Substitutions in a minibinder against a Bacteroidales glycosyltransferase

The target is a glycosyltransferase family 2 protein from Bacteroidales.

Target sequence: MNMRQPLVSINITTYNSSKFIIETLESAKMQTYQNIELIVSDDSSVDNTVELCRKWIEKNRERFVRCKVITVEKNTGIAANCNRAMNASNGEWIKELAGDDIFLPNCVEDNINYVMAHPEINILFSNMIHFNDTFCQQNIVNNATLHKKLNIFSLWVQKDN

Starting binder, a 63-residue miniprotein: MKEIAVKVELYEDEDGNLRAEVTIIDVAPESLDLLEQVLFQIELFYESRTGRPVRAFFREDEL

Every structure and binding outcome here is a computed prediction, with no experiment behind it.

Round 1. With K2E/Q37E, the binder is predicted to match the parent sequence, which is kept. Binder K2, in a loop, only grazes target F125, S126 and N127, and E2 grazes just S126. Position 37, on the binder's first helix, has no stable contact as glutamine or glutamate. Binder I4 loses its packing on target F125, but the added negative charge makes little net difference at these loosely engaged sites.

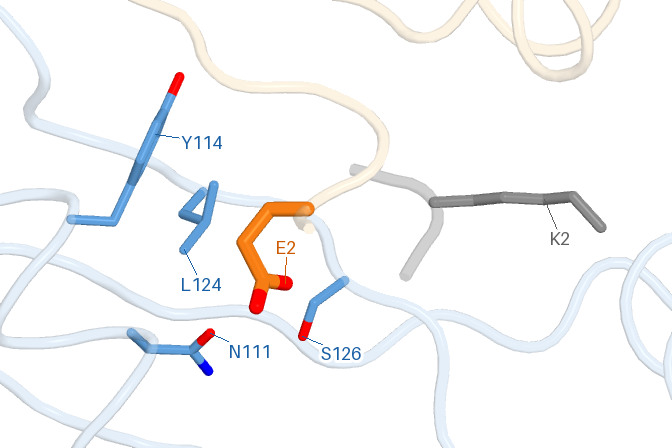
K2E near target N111, Y114, L124 and S126, with the old binder overlaid on the new pose, the old side chain gray, the new one orange and target residues blue. These views use one predicted model apiece and draw its polar contacts as dashes; a bond that most other predictions lack is treated as absent in the text.

Round 2. In silico, V6A lowers affinity relative to the parent sequence, so valine stays. Binder V6, on the first strand, makes backbone hydrogen bonds with target N122 and I123 and packs against I123. Alanine keeps the strand pairing but loses the packing, and binder S48 loses its hydrogen bond to the backbone of target A79. Valine's branched side chain probably supplies hydrophobic cover that a methyl group cannot.

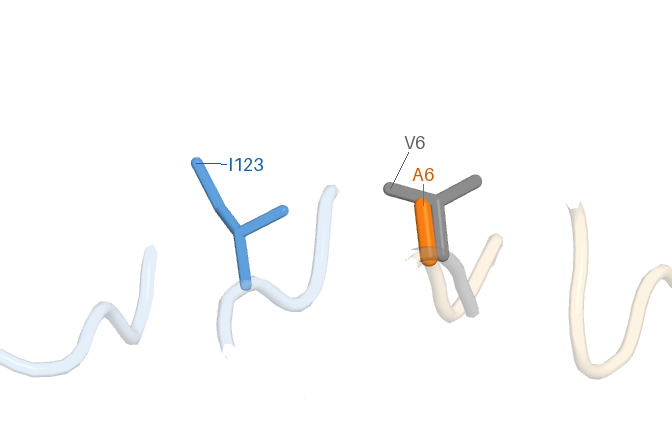
V6A beside target I123, with the old binder overlaid on the new pose.

Round 3. Predicted binding after E3D is essentially unchanged, and the parent sequence stands. At this first-strand position, glutamate and aspartate both rest against target S126. Shortening the side chain while keeping its charge preserves that contact, which suggests the acid's exact reach hardly matters.

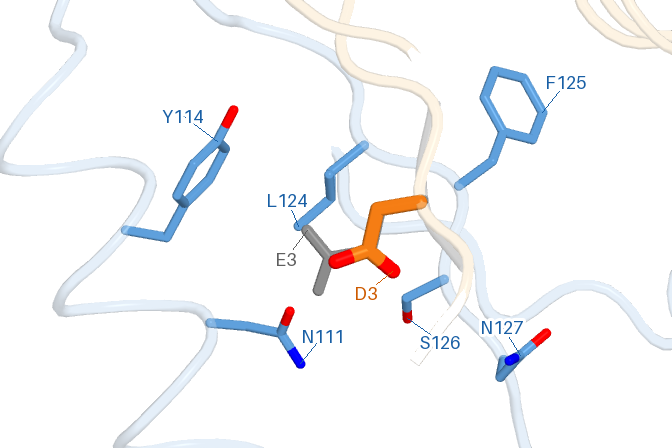
E3D with target N111, Y114 and L124 through N127.

Round 4. L34F moves predicted binding neither up nor down, and it is not kept. Binder L34, on the first helix, packs against target F153, whereas F34 finds no lasting partner. An aromatic pair might have seemed plausible, but none forms, and the leucine contact appears to be worth little in this pose.

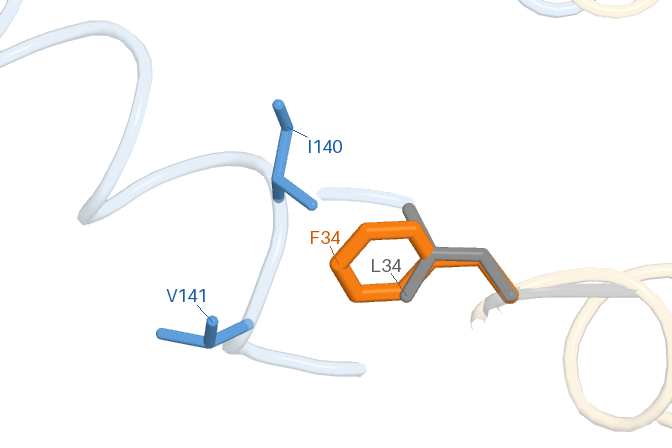
L34F with target I140 and V141, the old binder overlaid on the new pose.

Round 5. E3H is expected to strengthen binding, and the variant becomes the parent sequence. Where binder E3 lay against target S126, H3 both hydrogen-bonds to and packs against Y114, on a target helix. Binder A5 also gains contact with Y114. Histidine probably suits the tyrosine because it offers a flat ring along with polar nitrogens, a combination neither acid has.

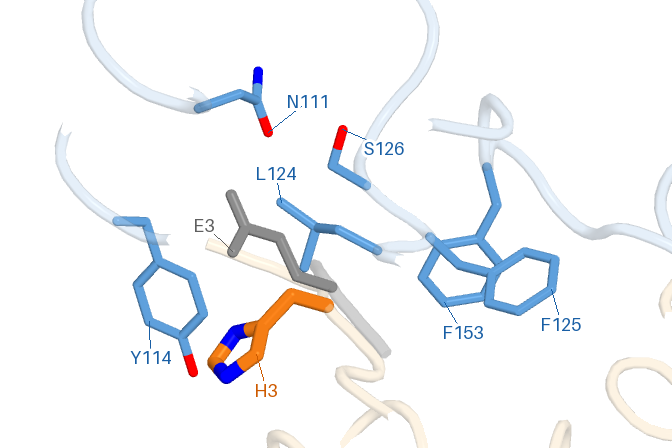
E3H with target N111, Y114, L124, F125, S126 and F153.

Round 6. Q37E on its own leaves the parent sequence equalled as a predicted binder, and Q37 is retained. Neither side chain holds a stable target contact from this helical position. The pose moves, separating binder I4 and L34 from target F153 and binder A5 from target Y114. Those contacts seem dispensable in this arrangement.

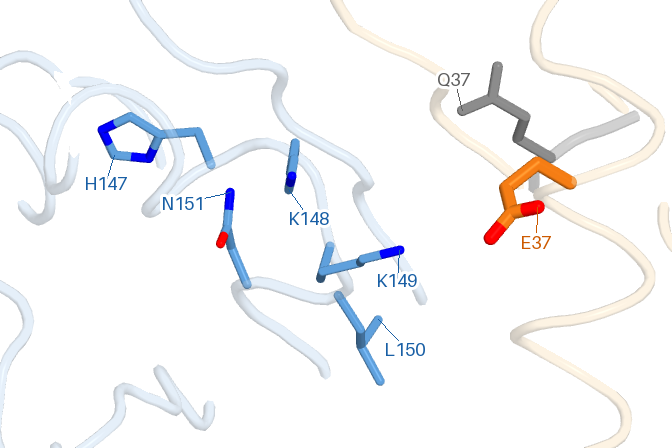
Q37E with target H147 through N151.

Round 7. The R49F variant's computed affinity falls below that of the parent sequence, so arginine stays. Binder R49, on the first helix, hydrogen-bonds to target N83 and N87 and packs on M86. Phenylalanine lies against N83, M86 and I152 but cannot make those bonds. In the altered pose, binder F45 trades target V157 for H147, and binder I4 and L34 leave target F153. The likely lesson is that this asparagine-bearing helix needs a hydrogen-bond donor as well as packing.

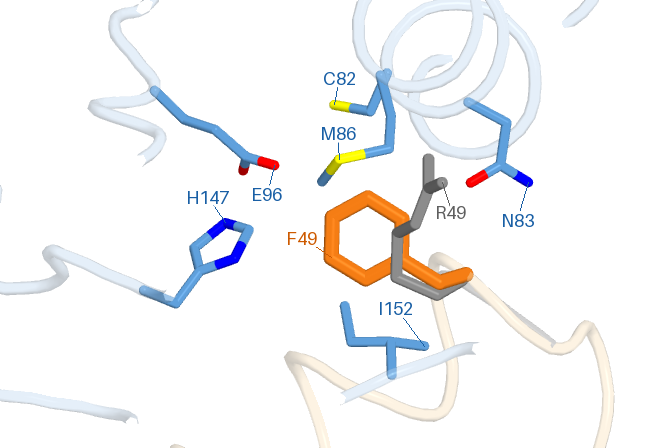
R49F with target N83, M86, H147 and I152, the old binder overlaid on the new pose.

Round 8. Binding after V8A/Y46F is predicted to improve, and both substitutions enter the parent sequence. On the binder's first strand, A8 keeps the backbone hydrogen bond to target N122 but gives up valine's packing on I123. On the helix, Y46 only brushed target I123, while F46 packs against L150 and I152, hydrophobic partners that plausibly favor a ring without a hydroxyl. The binder also repositions: its L10 meets target I152 and W156 and its Y11 meets K159, while the I4 and L34 contacts with target F153 and the A5 contact with target Y114 go. Neither substitution can be credited separately.

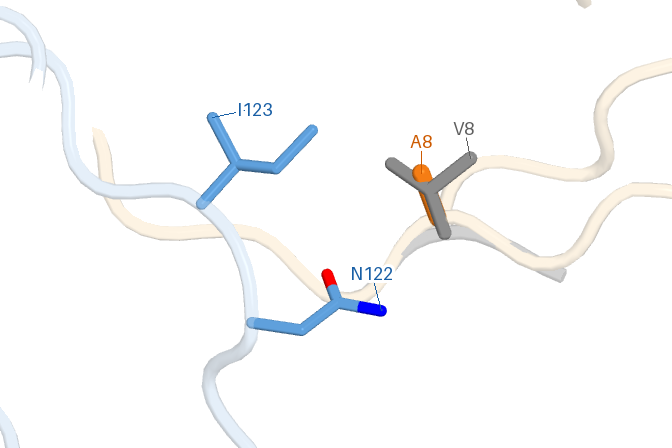
V8A beside target N122 and I123, with the old binder overlaid on the new pose.

Round 9. V38A sends predicted binding upward and is carried forward. Binder V38, on the first helix, packs on target F125, and the smaller alanine reaches both F125 and M128. Nearby, binder D33 gains a hydrogen bond to target H130, and binder L34 packs against M128 and H130. Removing bulk probably lets the helix settle closer to this target loop, bringing its neighbors into range.

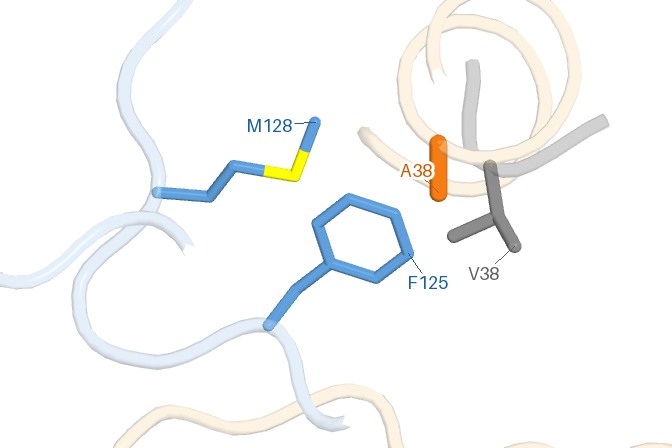
V38A with target F125 and M128.

Round 10. E14T is expected to leave binding as it is, so the parent sequence is unchanged. Binder E14 sits in a loop with no consistent target contact, and threonine only skims target Q158 and D160. The position seems too peripheral for the loss of its charge to matter.

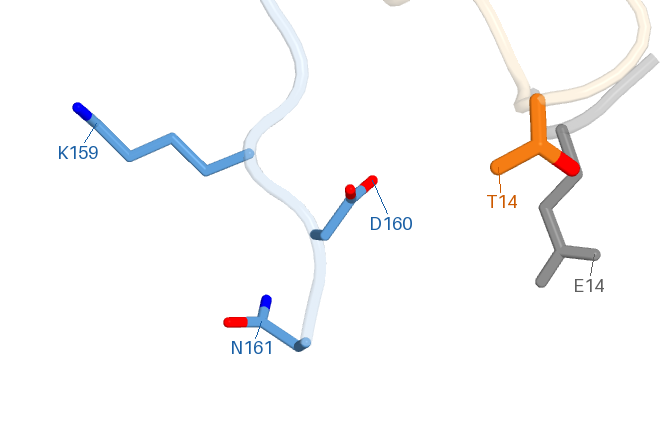
E14T with target K159, D160 and N161.

Round 11. With I42V, the variant and the parent sequence come out about even in predicted binding, and isoleucine is kept. Both branched side chains pack against target F125 from the binder's first helix, so valine apparently supplies enough hydrophobic surface. Binder S48 loses its hydrogen bond to the backbone of target A79. Since that costs little here, the same loss is unlikely to explain the V6A result by itself.

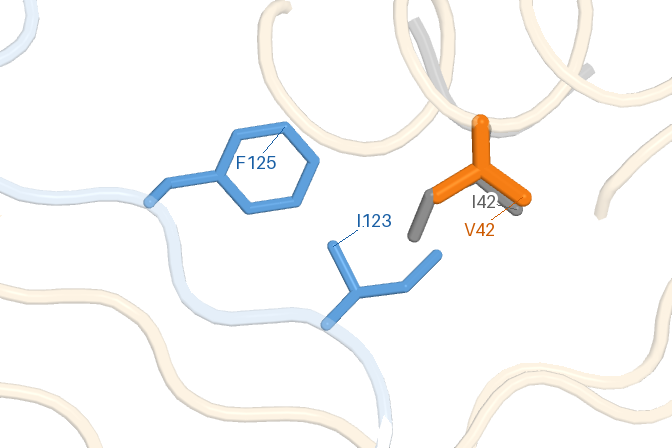
I42V with target I123 and F125.

Round 12. In silico, I4R causes a steep drop in affinity, and it is discarded. Like isoleucine, arginine at this first-strand position pairs its backbone with target F125 and packs against it. The losses are elsewhere: binder M1 leaves target S126, D33 loses its bond to target H130, and L34 leaves target M128. A long, charged side chain may fit poorly beside F125 and disturb the surrounding packing.

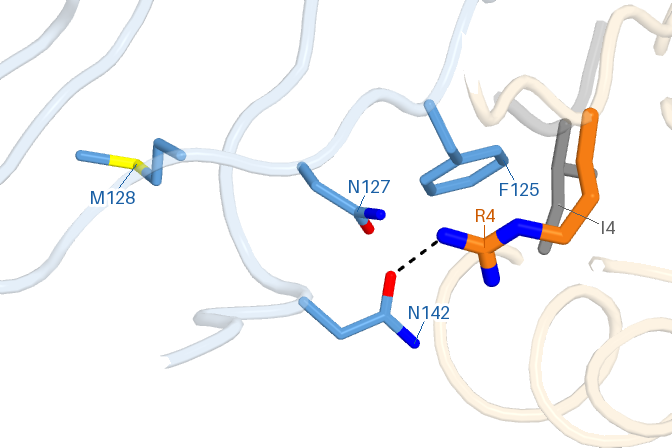
I4R with target F125, N127, M128 and N142.

Round 13. Predicted binding after I4L is sharply reduced, so I4 stays. Leucine keeps the backbone pairing and the packing with target F125, and only the contact of binder M1 with target S126 disappears. That hardly explains so large a drop. Because leucine and arginine both fare badly, charge cannot be the whole story. Isoleucine's beta-branched shape, which favors strand conformations, may be what counts.

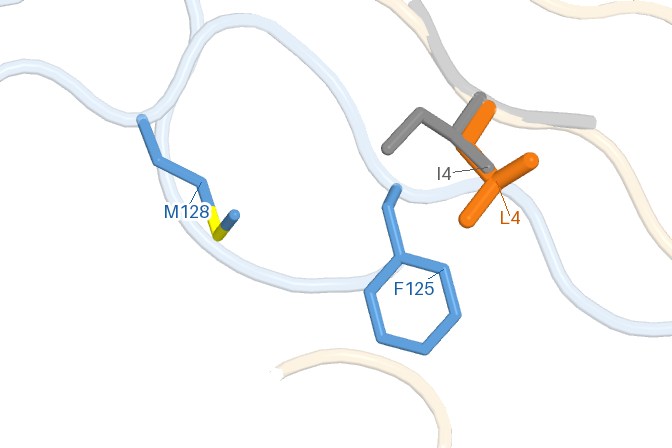
I4L with target F125 and M128.

Round 14. K7G/L18F takes predicted binding far downward, and neither substitution is kept. Binder position 7, on the first strand, only grazes target E120 and N122 as lysine or glycine, and position 18, on the second strand, packs on target W156 as leucine or phenylalanine. Farther off, binder K2 and I4 gain contact with target I140, and binder Q37 bonds to target N139. However, binder K2 loses its backbone pairing with target N127, and binder M1 and H3 lose their packing and hydrogen bond, respectively, with target Y114. Glycine may loosen the strand, though L18F could also contribute.

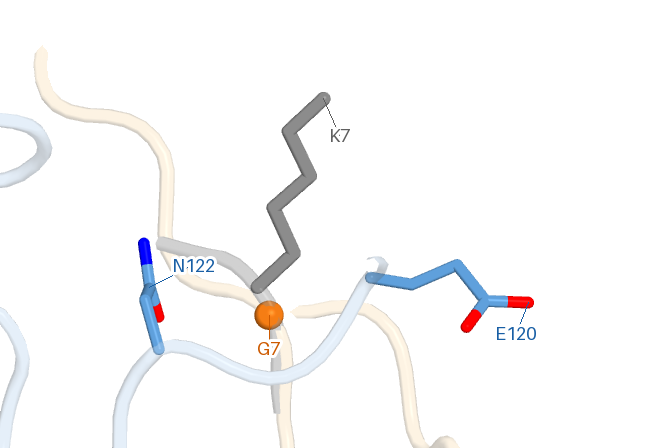
K7G with target E120 and N122.

Round 15. A38V/Q41E is expected to weaken binding, and the parent sequence is retained. Both positions are on the binder's first helix and keep touching target F125, but V38 loses target M128 and E41 loses target F131. The contacts of binder I4 with target F125, D33 with H130 and L34 with M128 also go. Restoring valine undoes much of what round 9 gained, so it probably bears some of the cost. A charge beside the aromatic rings may add to it.

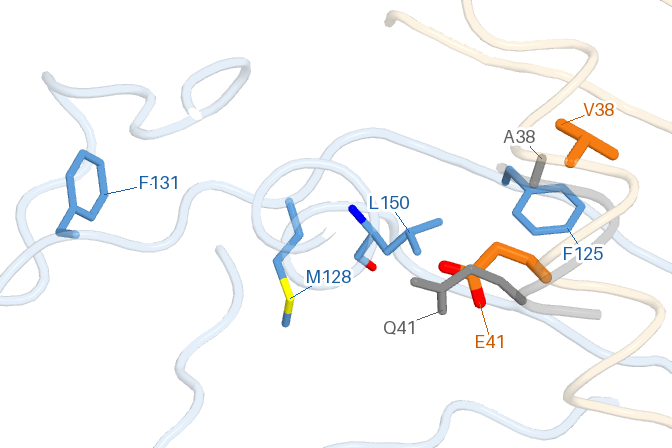
A38V/Q41E with target F125, M128, F131 and L150.

Round 16. With D26V/Q41W, the parent sequence remains by far the better predicted binder. Binder D26, on the second strand, hydrogen-bonds to target Y114, which valine can only brush. On the helix, W41 keeps target F125 but exchanges F131 for L155. The binder shifts, its M1 leaves target Y114 and S126, and its H3 loses the hydrogen bond to Y114. Either the missing polar group or the bulky tryptophan could be responsible.

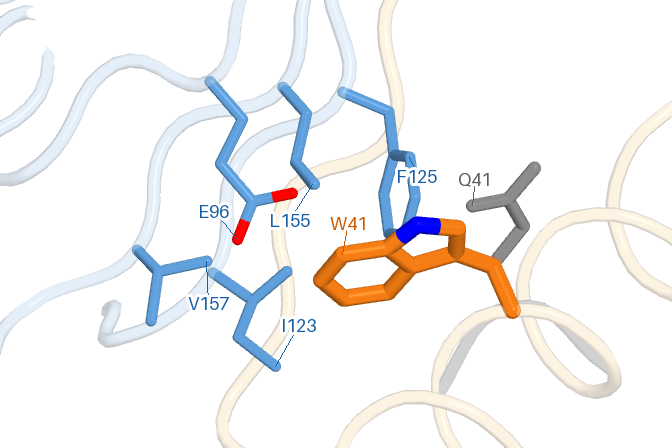
Q41W with target E96, I123, F125, L155 and V157, the old binder overlaid on the new pose.

Round 17. The E12A/L34V variant's computed affinity declines, and it is set aside. Binder E12, on the first strand, had only a glancing contact with target W156, and alanine has none. On the helix, L34 packed against target M128 and H130, while valine holds neither. Binder H3 also stops packing on target Y114. Valine's shorter reach is the likelier cause, though the substitutions are not tested apart. Position 34 was tolerant in round 4, but that was before it engaged this loop.

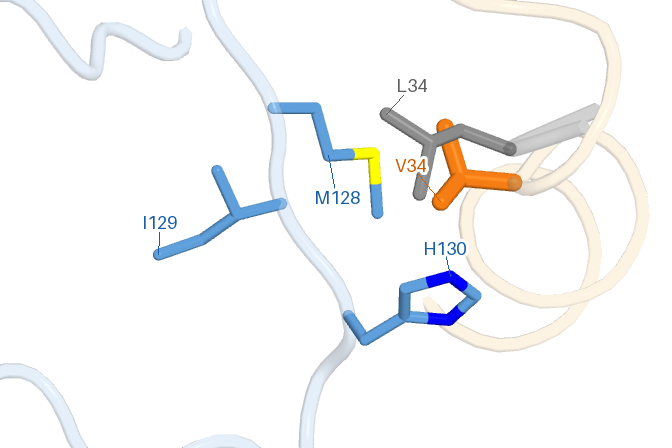
L34V with target M128, I129 and H130.

Round 18. Binding after H3E/D13I is predicted to be weaker, so the parent sequence stays. Binder H3 both bonded to and packed on target Y114, whereas glutamate lies against L124 instead. Position 13, on the same strand, has no stable target contact with either residue. Together with round 5, this points to losing the histidine as the probable cause, although D13I may have an indirect effect.

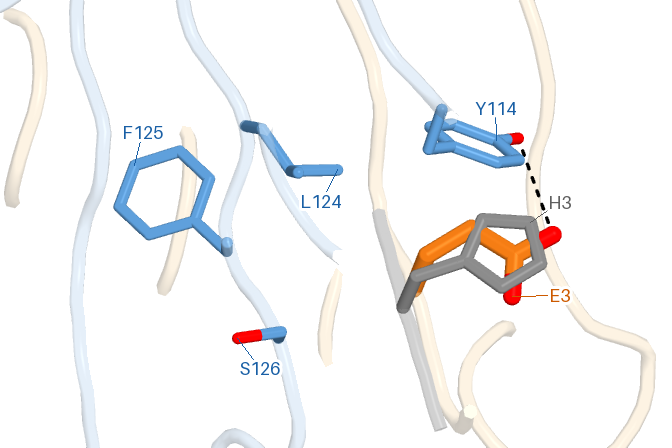
H3E with target Y114, L124, F125 and S126.

The best design overall is the one from round 9, carrying E3H/V8A/V38A/Y46F. It is predicted to bind far better than the starting binder, and its modelled interface is a confident one.

Final sequence: MKHIAVKAELYEDEDGNLRAEVTIIDVAPESLDLLEQALFQIELFFESRTGRPVRAFFREDEL

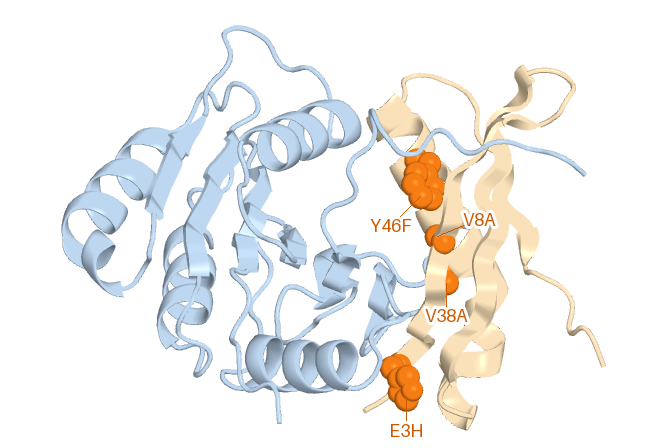
The final complex, with the target pale blue, the binder pale orange and the side chains that differ from the start shown as orange spheres.

For this target, the predictions favor a binder strand that pairs along target N122 to N127. On that strand they favor isoleucine at binder position 4 against target F125, valine at 6 against I123, and histidine at 3 against Y114. Binder D26 supplies another hydrogen bond to that tyrosine, although it was never changed alone.

On the binder's helix, the models favor a small alanine at 38 beside target F125 and M128, with L34 and D33 reaching the M128 to H130 loop. Q41 lies against target F125 and F131, and either isoleucine or valine serves at 42. Binder Q37 also packs against this loop and bonds to its backbone in the final model, so its earlier tolerance of glutamate may no longer hold. Farther along, F46, introduced together with A8, covers target L150 and I152, while R49 donates hydrogen bonds to target N83 and N87.

The predictions argue against leucine or arginine at binder position 4, alanine at 6, an acid at 3, valine at 38 and phenylalanine at 49. Glycine at 7, phenylalanine at 18, valine at 26 or 34, and glutamate or tryptophan at 41 are also suspect, but that evidence comes only from paired substitutions.